# Mutating a nanobody against the Maedi visna virus RNase H domain

Target, the RNase H type-1 domain of the Gag-Pol polyprotein: VVPGPTYYTDGGKKNGRGSLGYITSTGEKFRIHEEGTNQQLELRAIEEACKQGPEKMNIVTDSRYAYEFMLRNWDEEVIRNPIQARIMELVHNKEKIGVHWVPGHKGIPQNEEIDRYISEIFL

Starting nanobody: EVQLVESGGGLVQPGGSLRLSCAASGFTFSNYSMSWVRQAPGKGLEWIGRIDLRGSTSYNPSLESLVTISRDNSKNTLYLQMNSLRAEDTATYYCARERKIIVPGEDEYAYWGQGTTVTVSS

The two are predicted to dock like this:
């Protein structure tokens, strides 16, 4: 855990419609409708968290794909995915980012809340 | 490839001063916080201090009056200025790059230099 707010991110599709967003440990919420694959939406949620968040922050994701991406050693890799490239550019300006994986739909309160919040955009 | 290379060590008399350098390559130096750590013969690692990406420093309280850490991002170089050196400051001095991405259970430093040796002796 890094000193700073925690961004509980999520992205996904419901009935063929995509959404993404985050909820923070300090009570802020963000969501939008956006089309893409589940993987793209999970990354986009992290991108939005990095755009808004301070130089020291934590990210919680239930996406193993996004978690593994955040842990890669980017110093010598060529990044071809546009969303991945934007995230790495944002990360360059951060001092510390704590990255945590949680299992989805397993009763983790903030993860359940963000999942519900982004799904409700379609109601 | 990430590389950190320390230099500037050597023999110095008690009361003397010395500036160590750490040359960085293989990564964007200005985006990372950096630390200095030392190890005296037969002893464990002792943290000296750090400097973040914005130039803000913090130090081991027991060494704060003796050391100054600085960086020159245009030269990809980290510095450790040491003053009023004593025999007990004899050690191998290492620079280290702090991790930016933090996960539970991982060490704070993934990349270290080879070290440069400082001997304080008459």
């Amino acid at each position: 855990v890094v000193p700073g707010p925690t961004y509980y991110t999520d992205g996904g599709k419901k009935n063929g419609r995509g959404s993404l967003g985050y909820i923070t440990s300090t009570g802020e919420k963000f969501r939008i409708h956006e089309e893409g694959t589940n993987q793209q939406l999970e990354l986009r949620a992290i991108e939005e968290a990095c755009k808004q968040g301070p130089e020291k922050m934590n990210i919680v994701t239930d996406s193993r794909y996004a978690y593994e991406f955040m842990l890669r050693n980017w110093d010598e890799e060529v990044i071809r995915n546009p969303i991945q490239a934007r995230i790495m550019e944002l990360v360059h300006n951060k001092e510390k980012i704590g990255v945590h994986w949680v299992p989805g739909h397993k009763g983790i309160p903030q993860n359940e809340e963000i999942d519900r919040y982004i799904s409700e955009i379609f109601l | 490839e990430v590389q950190l290379v320390e230099s500037g060590g050597g023999l110095v008399q008690p009361g003397g001063s010395l500036r160590l350098s750490c040359a960085a390559s293989g990564f964007t130096f200005s985006n990372y916080s950096m630390s200095w750590v030392r190890q005296a013969p037969g002893k464990g690692l002792e943290w000296i201090g750090r400097i973040d990406l914005r130039g803000s420093t913090s130090y081991n309280p027991s060494l704060e009056s003796l050391v100054t850490i600085s960086r020159d991002n245009s030269k990809n170089t980290l510095y450790l200025q040491m003053n009023s050196l004593r025999a007990e400051d004899t050690a191998t001095y290492y620079c280290a790059r702090e991790r930016k991405i933090i996960v539970p259970g991982e060490d704070e430093y993934a990349y270290w230099g080879q070290g440069t040796t400082v001997t304080v002796s008459s």

Numbering runs sequentially along each chain rather than by an antibody scheme. The structures and binding effects are all model predictions, so experiments could tell a different story.

The site combines a target strand (Lys96 to His100), the loop before it (Lys94, Glu95) and helical residues including Leu71, Asp75 and His92. The nanobody's CDR3 pairs with that strand through the backbone of its Lys100 and Ile102. Around this pairing, binder Arg50, Arg54, Arg97 and Glu98 form salt bridges with target Glu95, Glu55, Asp75 and Lys96, respectively.

Each candidate adds a mutation to the baseline, meaning the best design so far, and is judged against it.

## Ile102Tyr

In CDR3, Ile102 rests against target Val2 and Lys96 while its backbone hydrogen-bonds to target Ile97 and Val99. Tyrosine here is expected to make little difference, so the baseline stands.

The ring adds contact with target Val1 and Gly98, and the residue hydrogen-bonds to the Val1 backbone. However, binder Val103 loses touch with target Leu71, which may offset the gain.

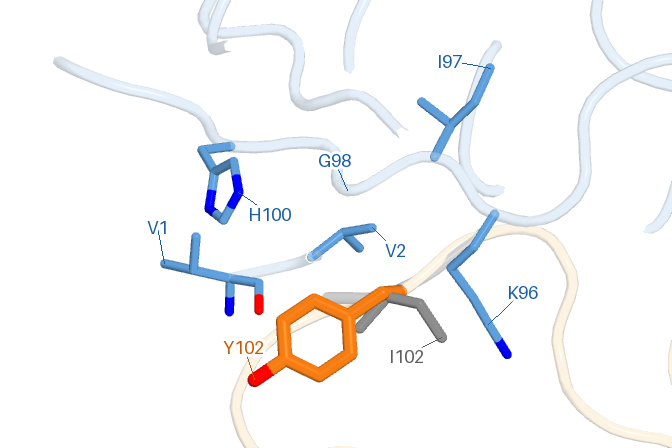
Ile102Tyr, with the old side chain in gray, the new one in orange, and target Val1, Val2, Lys96, Ile97, Gly98 and His100 in blue. Only one of the repeated predictions is pictured each time, with dashes for its possible hydrogen bonds; the text counts only contacts that most of the models share.

## Ser33Thr

Ser33 in CDR1 only grazes target Glu95. The calculation disfavors threonine, and serine stays.

Threonine engages Glu95 no better. Among several shifts nearby, binder Lys100 loses its hydrogen bond to the target His92 backbone, so the extra methyl may disturb how the loops settle.

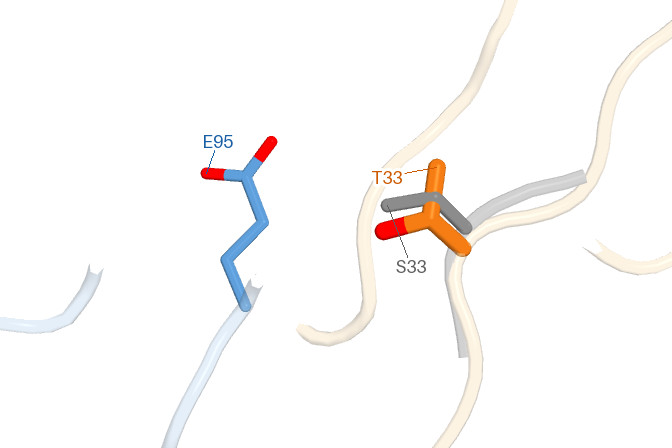
Ser33Thr beside target Glu95.

## Val103Phe

CDR3's Val103 leans on Leu71 in a target helix. Enlarging it to phenylalanine is expected to hurt, and the mutation is dropped.

The ring spreads across target Tyr67, Met70, Leu71 and Val99, but binder Asn31 stops packing against target His92, and binder Tyr111 loses its hydrogen bond to target Asn73. Making room for the ring may cost fit elsewhere.

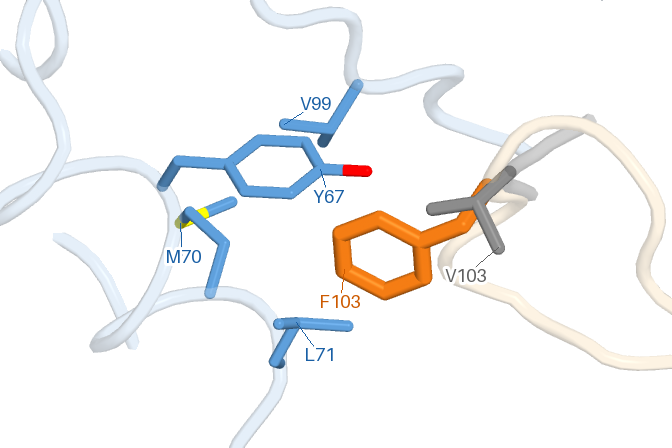
Val103Phe with target Tyr67, Met70, Leu71 and Val99.

## Phe27Val

Phe27 in CDR1 makes marginal contact with target Asp75. Valine is slightly favored by the calculation and enters the baseline.

It has no persistent contact with the target, so the contacts do not explain this small gain.

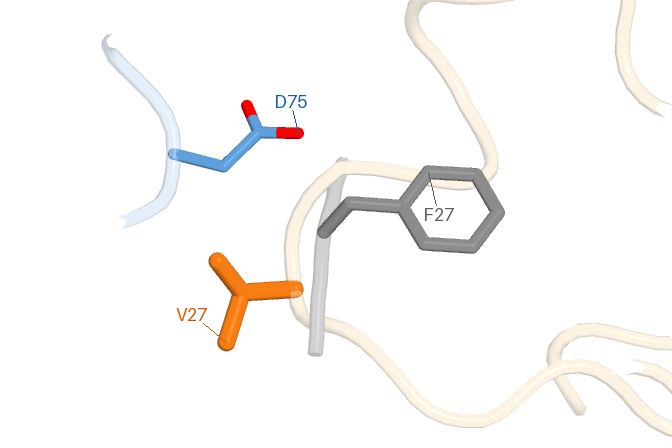
Phe27Val near target Asp75.

## Ile102Tyr on the Val27 baseline

With Val27 in place, binder Ile102 still lies against target Val2 and Lys96. This time tyrosine is expected to hurt slightly, and isoleucine is retained.

Strand pairing survives, and the ring again reaches target Val1 and Gly98, though without the hydrogen bond to Val1. Binder Tyr32 also loses its bond to target Asp75. In both backgrounds, added contact here seems to be traded for contact elsewhere.

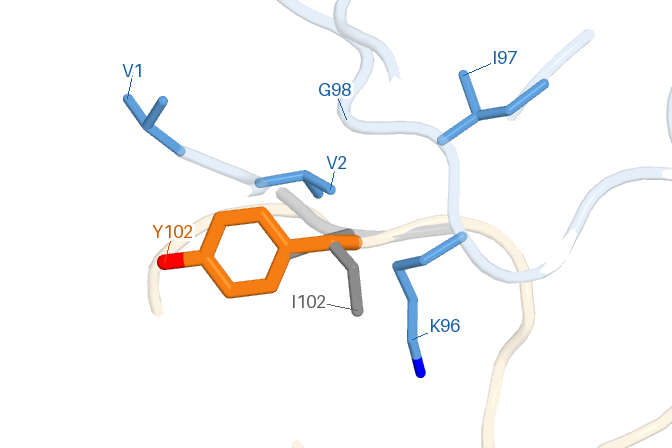
Ile102Tyr with target Val1, Val2, Lys96, Ile97 and Gly98.

## Pro104Asn

Pro104 in CDR3 brushes target Val99 and His100. The asparagine candidate is disfavored and set aside.

The new side chain only skims target Val1. Proline restricts backbone motion, so its value may lie in shaping the loop just beyond the paired strand.

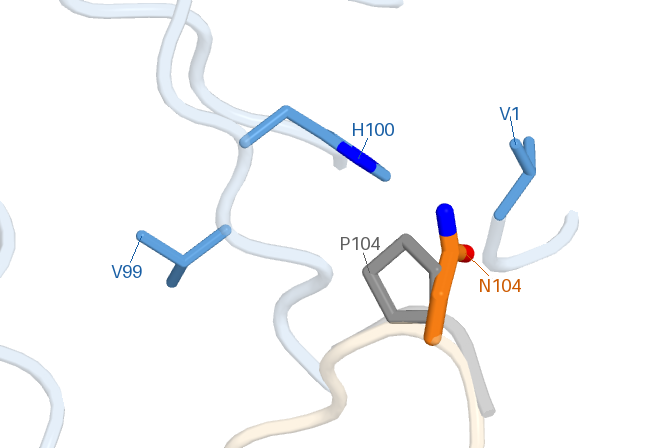
Pro104Asn with target Val1, Val99 and His100.

## Leu53Gln

Leu53 in CDR2 sits against target Glu95. Glutamine is expected to hurt, leaving the baseline unchanged.

It exchanges that packing for a hydrogen bond to the target His92 backbone, while binder Asn31, Tyr32 and Arg54 lose hydrogen bonds to the target. The polar contacts gained apparently fail to repay those losses.

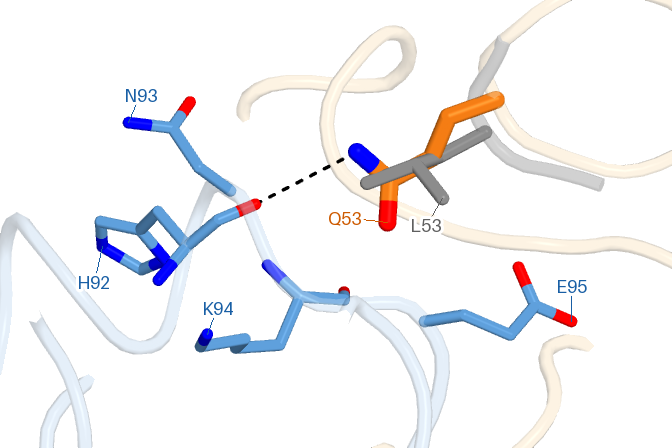
Leu53Gln with target His92, Asn93, Lys94 and Glu95.

## Ile101Tyr

CDR3's Ile101 nestles among target Met70, Ile97 and Val99. The calculation strongly disfavors tyrosine, which is discarded.

No reliable bound structure emerges. A plausible reading is that this hydrophobic patch cannot accept a long ring with a polar tip without disrupting the strand pairing on either side.

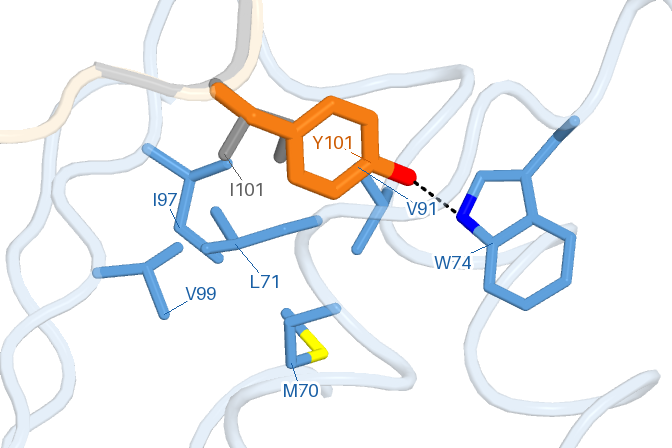
Ile101Tyr with target Met70, Leu71, Trp74, Val91, Ile97 and Val99.

## Leu53Tyr

Binder Leu53, still packed against target Glu95, now becomes tyrosine. This candidate is disfavored, so leucine remains.

Tyrosine contacts target Lys94 and Glu95 and hydrogen-bonds to target Glu55 and the Asn93 backbone. As with glutamine, binder Arg54 loses its own bond to that backbone, suggesting that longer polar residues here interfere with their neighbor.

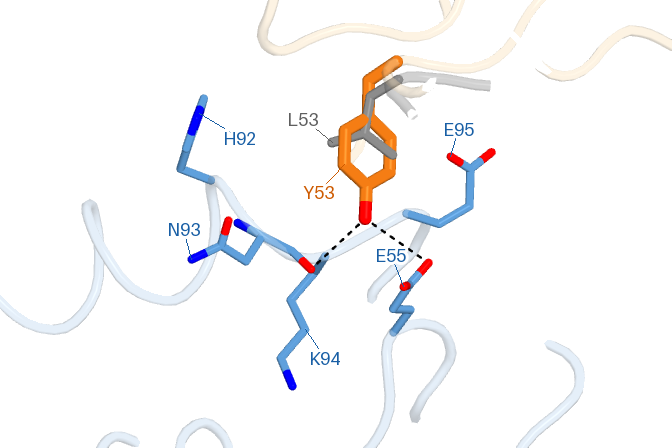
Leu53Tyr with target Glu55 and His92 through Glu95.

## Asn31Arg

Asn31 in CDR1 both touches and hydrogen-bonds to target His92. Arginine is expected to help slightly, making the baseline Phe27Val + Asn31Arg.

Packing against His92 persists. A positive charge may suit a site with several acidic residues, but no new salt bridge appears to support that idea.

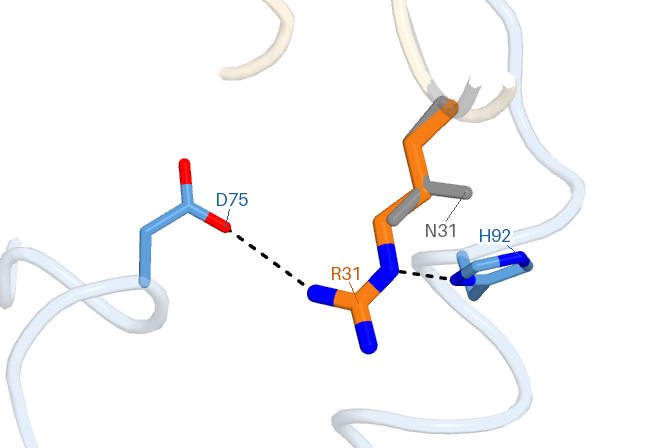
Asn31Arg with target Asp75 and His92.

## Asp52Asn

Asp52 in CDR2 holds its negative charge close to that of target Glu95. The calculation favors asparagine, and it is carried forward with Val27 and Arg31.

Asn52 packs against Glu95 and hydrogen-bonds to it. The likely explanation is that a neutral amide of nearly the same size removes repulsion and supplies a hydrogen-bond donor.

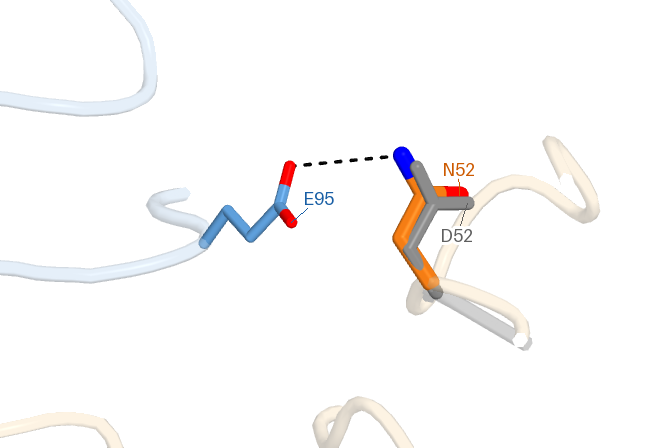
Asp52Asn beside target Glu95.

## Arg31Tyr

In the updated baseline, binder Arg31 hydrogen-bonds to target His92 as well as lying against it. Tyrosine is neither favored nor disfavored, so arginine stays.

The ring keeps the packing without the hydrogen bond, which suggests that the bond contributes little.

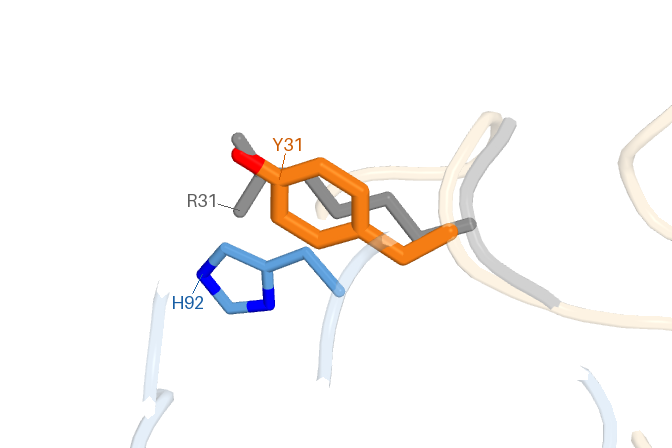
Arg31Tyr beside target His92.

## Glu98Trp

Glu98 in CDR3 forms a salt bridge with target Lys96. Tryptophan is expected to hurt badly and is not kept.

The model cannot place this nanobody with confidence. Losing the charge pair, adding a bulky ring, or both could be responsible.

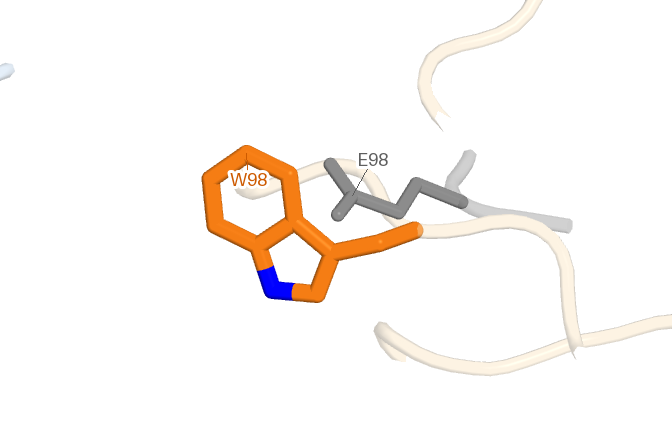
Glu98Trp, with the old binder laid onto the new pose and no target residue close enough to draw.

## Arg31Leu

Leucine next replaces binder Arg31, the packing and hydrogen-bond partner of target His92. The calculation sees essentially no change, and the baseline holds.

Leucine also rests on His92. Since arginine, tyrosine and leucine fare alike, covering that histidine probably matters more than charge.

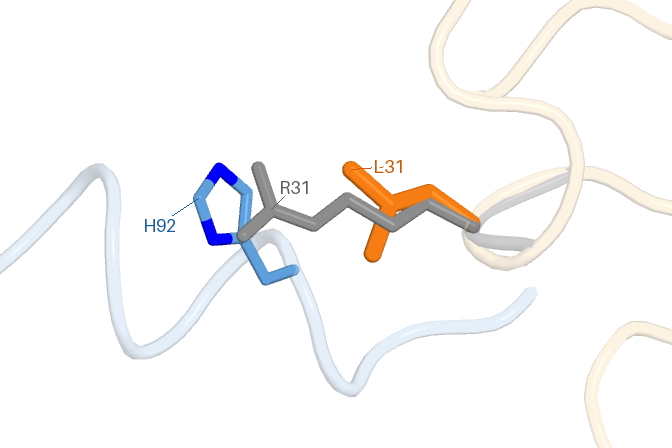
Arg31Leu beside target His92.

## Lys100Trp

CDR3's Lys100 packs against target Val91, hydrogen-bonds to the backbone of target Val91, His92 and Lys94, and pairs its own backbone with target Ile97. Tryptophan is heavily disfavored, so lysine is kept.

The resulting binding mode is too uncertain to read contacts from. Lysine's ammonium group probably caps exposed carbonyls at the end of the target helix, a job an indole ring is poorly built for.

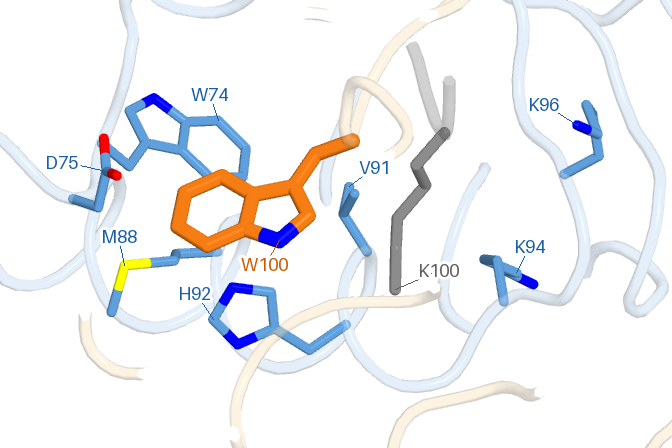
Lys100Trp with target Trp74, Asp75, Met88, Val91, His92, Lys94 and Lys96.

## Phe27Val + Asn31Arg + Asp52Asn

The best design overall: EVQLVESGGGLVQPGGSLRLSCAASGVTFSRYSMSWVRQAPGKGLEWIGRINLRGSTSYNPSLESLVTISRDNSKNTLYLQMNSLRAEDTATYYCARERKIIVPGEDEYAYWGQGTTVTVSS

The calculation strongly favors it over the starting nanobody, with moderate confidence in the predicted interface. Asp52Asn is the clearest single step, and the other two mutations each add a little.

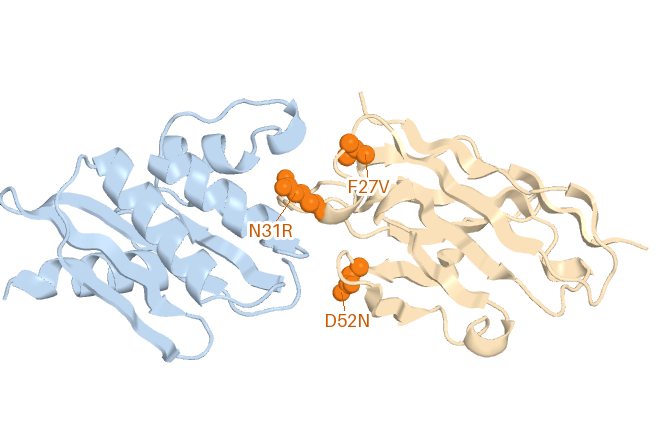
The final complex, with the target in pale blue, the binder in pale orange, and the side chains from Phe27Val + Asn31Arg + Asp52Asn as orange spheres.

## What this target wants from a binder

The predictions favor a CDR3 that pairs with the target strand at Ile97 and Val99. On the binder, that goes with a lysine at 100 to meet the helix end, a branched aliphatic residue at 101 for the hydrophobic patch, and an acid at 98 facing target Lys96. Large aromatics at these positions bring the steepest predicted losses, though gentler replacements are untested. Binder Ile102, Val103 and Pro104 match or beat the alternatives tried.

In CDR2, the predictions prefer a neutral hydrogen-bond donor at 52, opposite target Glu95, and leucine over glutamine or tyrosine at 53. In CDR1, they accept varied side chains at 31 that cover target His92, prefer serine to threonine at 33, and lean slightly toward valine at 27.

They argue against placing an acid beside target Glu95, and against adding bulk merely to touch more surface, which here tends to displace contacts the binder already makes.